# Side-chain replacements in a minibinder against arsenate reductase

The target is arsenate reductase from Betaproteobacteria.

Target sequence: MSTSATTVTLYGIPNCDTVKKARTWLDTNGIAYTFHDFKKAGLDAAQVNAWLKDVPWDVLVNRKGTTWRALSDVRKAAIIDNASATALMLESPSVIKRPVLQRHDGQPTQVGFSDVLYQQFFAIQS

Starting minibinder: MSEALRRKIERVAERAVDEAIEIQREDIERARRRGEPPIVLDLPDAISEMWMKYVDLFGEDSDEKFELFKRYFRYFLKKKLAQ

The predicted pose of the binder on its target:
Amino acid sequence: MSTSATTVTLYGIPNCDTVKKARTWLDTNGIAYTFHDFKKAGLDAAQVNAWLKDVPWDVLVNRKGTTWRALSDVRKAAIIDNASATALMLESPSVIKRPVLQRHDGQPTQVGFSDVLYQQFFAIQS
Amino acid sequence: MSEALRRKIERVAERAVDEAIEIQREDIERARRRGEPPIVLDLPDAISEMWMKYVDLFGEDSDEKFELFKRYFRYFLKKKLAQ
């Protein structure tokens, strides 16, 4: 059994209610994690590309948020693949659906939060 | 927190609400032109994204400042939608 402290990274910003719910759930369930504040610490292409192995770009880009919706129709139409979506996410990290949960133990990356999603993802049935 | 900072957070929250309302209005009009159902703005995402956009105006990011911004955002949203 690998230690969960070295195998879980949660990406987002600290002042986001969905991110706060995810952090509380992880704390309550005794799952250690590293928090990556992508506004303060930044992001690079390698981090985003790692997420894209498991998460389609059109799921990772949050089209229900104000950042995506404020883009012109021309800019939206230009986002058509992993490369263009990565460039957008690095330019405007607020477009990224929060939080991003990355596991380094072979399990796939997840985005968003709900109790049910995390219970299933961590196989917790207590 | 200083009175000046509190007033700045209030003004910026009102600006952020005006922006969010305009974004939703434009999406509804665009959807109408295309014969598509509009995507409804998610309130928690709108608040956090506007916070992320404007937080550098308030100095150091803090829970206290965020909670005040969120309170003003909700206040102005309710007020402007009631008009």

All structures and binding outcomes here are computer predictions, not measurements.

## Candidate 1: L41M

L41, in a binder loop, rests against target T66 and R69. Does the binder attach better after L41M?

Result: Yes, it is predicted to attach better, and this becomes the template, the design on which further replacements are made. M41 keeps both contacts. Binder D42 now meets target K64, while binder E49 loses a hydrogen bond to target T66. Flexible methionine may let the loop settle more comfortably.

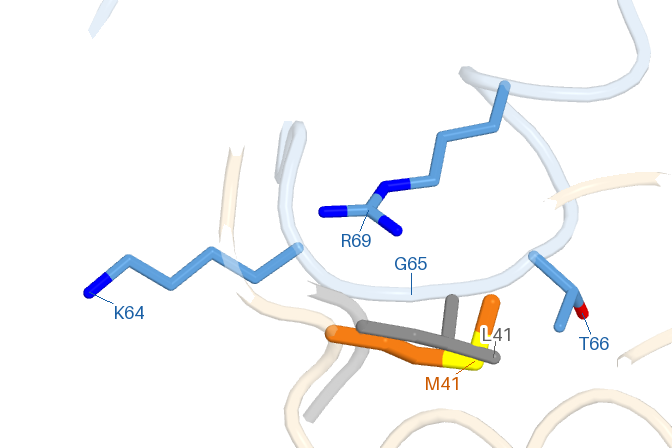
L41M beside target K64, G65, T66 and R69, with the old side chain gray, the new one orange and target residues blue. Only one of the repeated predictions is pictured each time, with dashes for its possible hydrogen bonds; the text goes by what most predictions agree on, which may be fewer bonds.

## Candidate 2: A46Y/M52E

In binder helix 2, A46 grazes target G65 and T66, while M52 nestles among target I13, F38, K39 and S94. Is A46Y/M52E favourable for binding?

Result: No, it is predicted to be strongly unfavourable. Y46 hydrogen-bonds to target R69. E52 gives up F38 and K39 and pairs with target R98, which loses its salt bridge to binder D45. A charge may suit this partly hydrophobic patch poorly, although the bulky tyrosine could also be responsible.

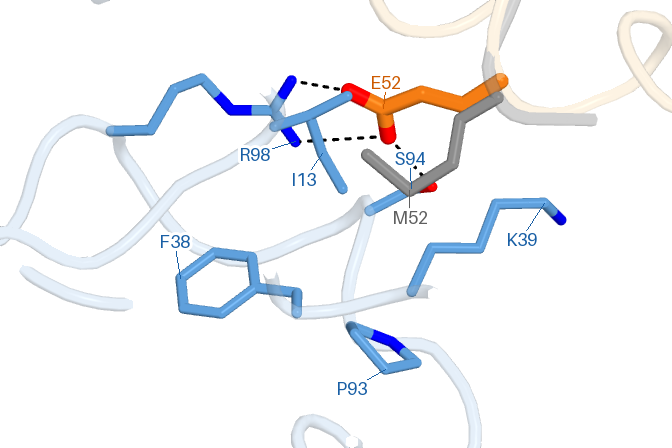
M52E with target I13, F38, K39, P93, S94 and R98.

## Candidate 3: E49Q

E49, in binder helix 2, forms a salt bridge with target R98 and hydrogen-bonds to the backbone of target T66 and T67. Is E49Q tolerated without loss of affinity?

Result: No, predicted affinity falls sharply. Q49 retains the backbone bonds but loses the salt bridge, and the binder loop sheds bonds to target K64 and R69. Since glutamine is nearly the same size as glutamate, the missing negative charge is the likely cause.

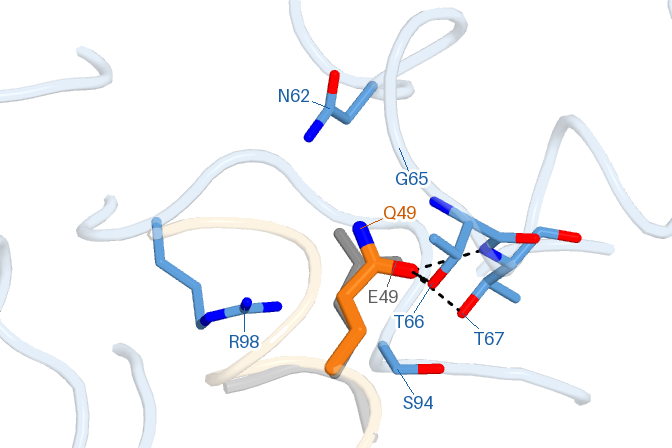
E49Q with target N62, G65, T66, T67, S94 and R98.

## Candidate 4: V40P/D63S

Binder loop residue V40 makes a backbone hydrogen bond to target R69, and D63 in helix 3 only brushes target N15 and K20. Should V40P/D63S be avoided?

Result: No, it boosts predicted binding, and both replacements join the template. P40 keeps the backbone bond and S63 hydrogen-bonds to K20, though binder I39 no longer leans on R69. Proline may steady the loop and serine may add a useful polar contact, but their contributions cannot be separated.

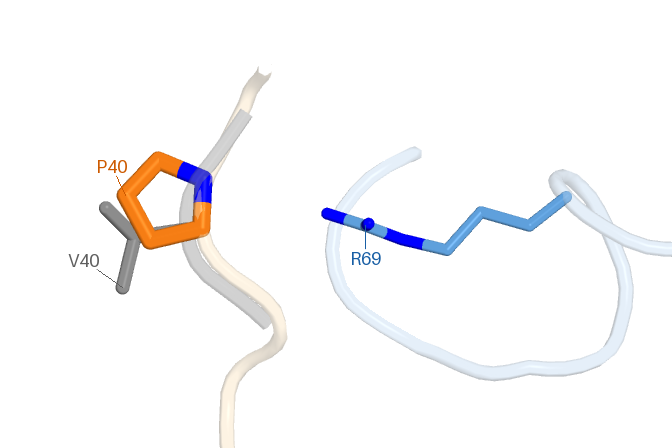
V40P with target R69.

## Candidate 5: F58L/F66Y

F58 in binder helix 2 has no lasting target contact, while F66 in helix 3 lies against target N15 and K20. Does F58L/F66Y bring a gain in affinity?

Result: No, computed affinity is essentially unchanged, so the template stays. Y66 keeps the ring contacts and adds hydrogen bonds to target D17, while binder E49 loses its packing against target R98. The new bonds may do little more than replace bonds to water.

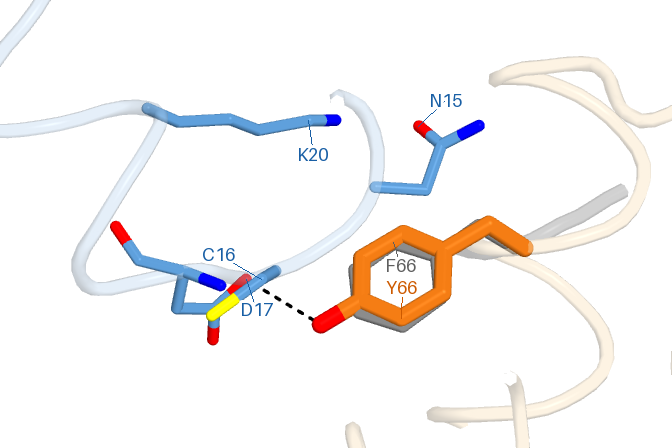
F66Y with target N15, C16, D17 and K20.

## Candidate 6: Q24D/F66Y

Q24 in binder helix 1 hydrogen-bonds to target R69, and binder F66 sits against target N15 and K20. How does Q24D/F66Y stack up against the template?

Result: Ahead of it in modelled binding, so both replacements are carried forward. D24 forms a salt bridge with R69, and Y66 hydrogen-bonds to target D17. Because F66Y brings no gain alongside F58L, the new charge pair is the likelier source, though Q24D is not tested alone.

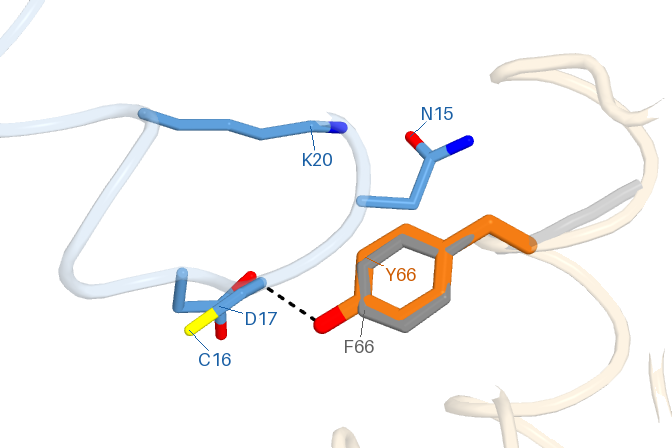
F66Y beside target N15, C16, D17 and K20.

## Candidate 7: E29R/S62T

E29 in binder helix 1 makes no regular contact with the target, and loop residue S62 just grazes target N15. Does the binder attach better after E29R/S62T?

Result: No, it is expected to attach about as before, and neither replacement is kept. R29 finds no partner and T62 remains marginal. The charge reversal probably lies too far from the interface to matter.

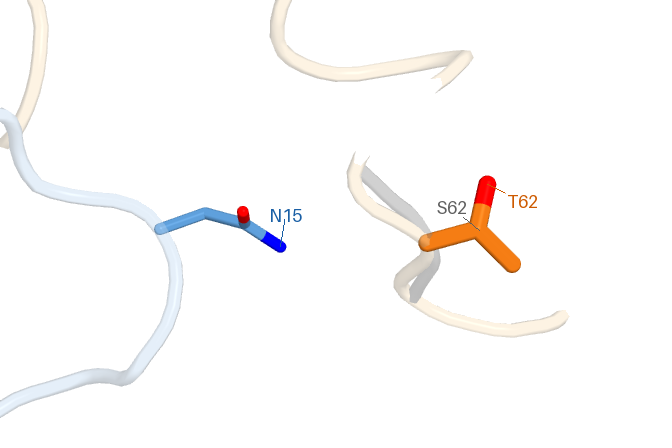
S62T with target N15.

## Candidate 8: L43P

L43 sits at the start of binder helix 2 without engaging the target. Is L43P a favourable change?

Result: No, the prediction is unfavourable. P43 makes no contact either, but in the adjacent loop I39 loses its packing against target K64, and M41 against target T66 and R69. Proline restricts the backbone and may shift the loop out of position.

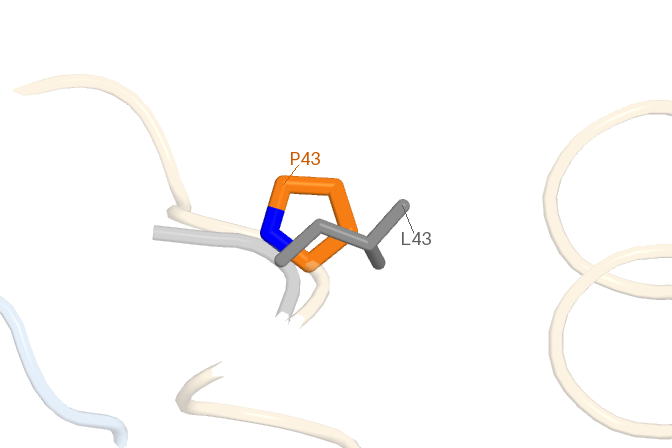
L43P, with no target residue close enough to be drawn.

## Candidate 9: R6K/I21L

Neither R6 nor I21, both in binder helix 1, stays in touch with the target. Is R6K/I21L tolerated without loss of affinity?

Result: Yes, with predicted affinity about the same, and the template is retained. The new residues add no contacts, and binder M52 slips off target K39. Both replacements preserve side-chain character outside the interface, which probably explains the tolerance.

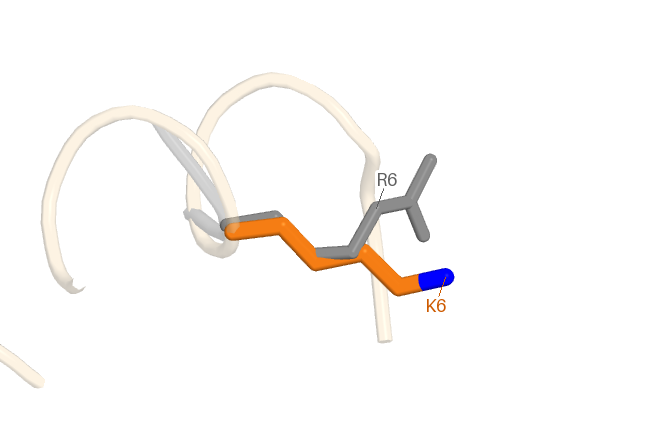
R6K, with no target residue near enough to show.

## Candidate 10: I21L/S62T

Binder I21 lies outside the interface, and binder S62 is at its edge by target N15. Should I21L/S62T be avoided?

Result: Not necessarily; it is predicted to be neutral, though it is not adopted. L21 and T62 leave the contacts as they were, consistent with two mild changes at peripheral sites.

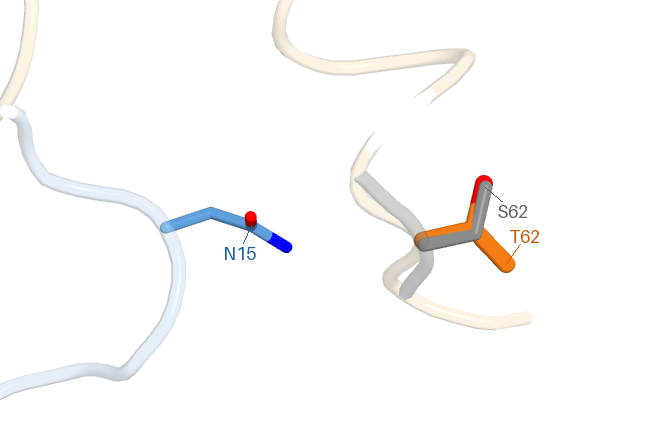
S62T beside target N15.

## Candidate 11: I39Y/M52I

Binder loop residue I39 leans on target K64 and bonds through its backbone to target R69. Binder M52 contacts target I13, F38, K39 and S94. Does I39Y/M52I raise affinity?

Result: No, it greatly reduces computed affinity. Y39 keeps both contacts, but I52 trades F38 and K39 for target R98, and binder P40 and M41 lose their hold on the target. Shorter, branched isoleucine may lack methionine's reach, or tyrosine may disturb the loop, or both.

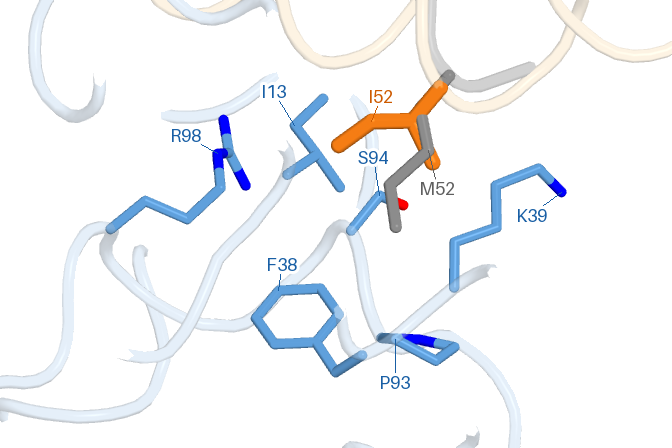
M52I with target I13, F38, K39, P93, S94 and R98.

## Candidate 12: S62T

Binder loop residue S62 only skims target N15. How does S62T alone compare with the template?

Result: Roughly level in predicted binding, so serine stays. T62 touches N15 just as lightly, and its extra methyl group apparently finds nothing useful to rest on.

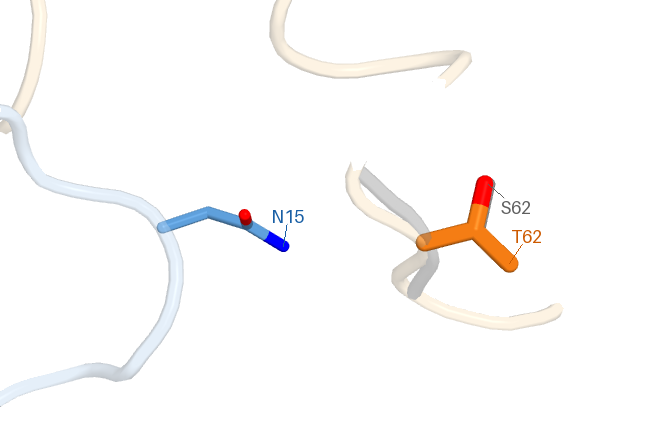
S62T near target N15.

## Candidate 13: F58L

F58 in binder helix 2 has no consistent partner on the target. Does the binder attach better after F58L alone?

Result: No, modelled attachment is about as before, and phenylalanine stays. L58 also makes no lasting contact, suggesting that the interface does not depend on an aromatic ring here.

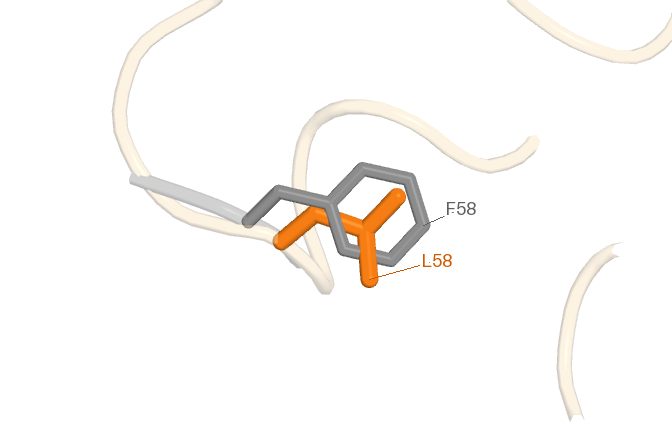
F58L, with no target residue close enough to appear.

## Candidate 14: P44V

P44, early in binder helix 2, lightly touches target T18. Is P44V favourable for binding?

Result: It is predicted to be neither favourable nor harmful, and is not kept. V44 grazes target D17 and T18. Binder R30 loses both a salt bridge to target D73 and a close approach to the like-charged target K76, changes that may offset each other.

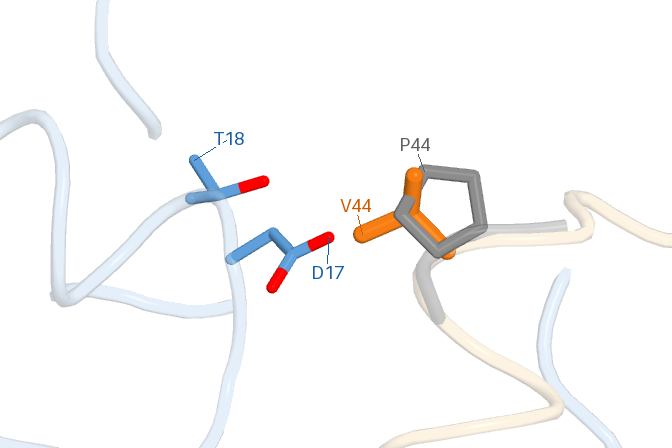
P44V with target D17 and T18.

## Candidate 15: M41F/E49N

Binder M41 rests on target T66 and R69, while binder E49 links the backbone of target T66 and T67 to target R98. Is M41F/E49N tolerated without loss of affinity?

Result: No, predicted affinity drops. F41 scarcely reaches R69. N49 hydrogen-bonds to T66, T67 and R98, but lacks the salt bridge and the bonds to the threonine backbones. That fits a need for glutamate's charge and length, although poorer loop packing may share the blame.

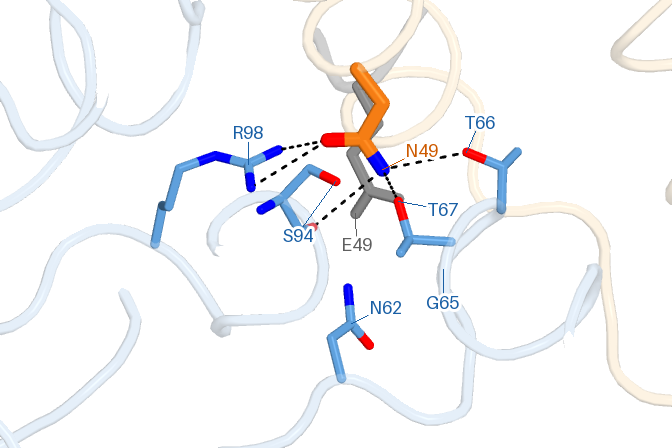
E49N with target N62, G65, T66, T67, S94 and R98.

## Candidate 16: M50T/S62Q

M50 in binder helix 2 presses against target T66, and binder S62 brushes target N15. Should M50T/S62Q be avoided?

Result: Yes, predicted binding drops steeply. T50 no longer reaches T66, and binder I39 and M41 lose their packing against the target, while Q62 remains peripheral. Loss of hydrophobic cover around T66 is a plausible cause, though neither replacement is tested alone.

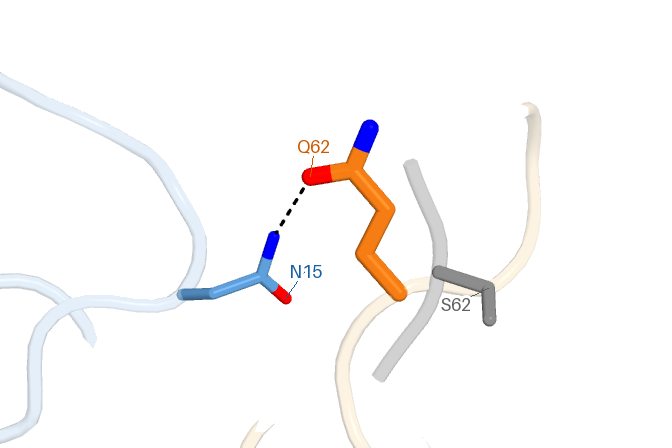
S62Q with target N15.

## What does this target want from a binder?

The best design is candidate 6, which carries Q24D/V40P/L41M/D63S/F66Y and is predicted to bind far better than the starting minibinder.

Final sequence: MSEALRRKIERVAERAVDEAIEIDREDIERARRRGEPPIPMDLPDAISEMWMKYVDLFGEDSSEKYELFKRYFRYFLKKKLAQ

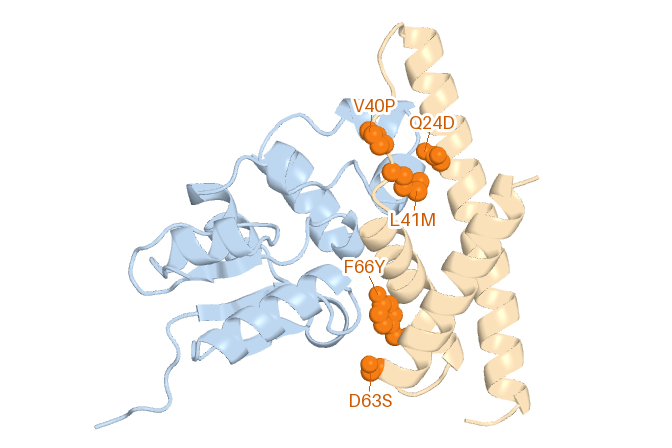
The final complex, with the target pale blue, the binder pale orange and side chains that differ from the start shown as orange spheres.

The predictions favour acidic side chains facing the target's arginines. The clearest case is binder E49, which pairs with target R98 while bonding to the backbone of target T66 and T67. Binder D45 also meets R98, and binder D24 and D27 pair with target R69.

They also favour long, flexible hydrophobic side chains: binder M41 and M50 around target T66, and binder M52 across target I13, F38 and K39. The binder loop from I39 to D42 supplies backbone bonds to target K64 and R69. Binder S63 and Y66 offer hydroxyl groups to target K20 and D17, although these two, like P40 and D24, improve predicted binding only as parts of the pairs tested.

The predictions argue against neutralising binder E49 or placing proline at position 43 and, less certainly because the changes come in pairs, against replacing the three interface methionines. The replacements tried at binder positions 6, 21, 29, 44 and 58, and threonine at 62, make little computed difference.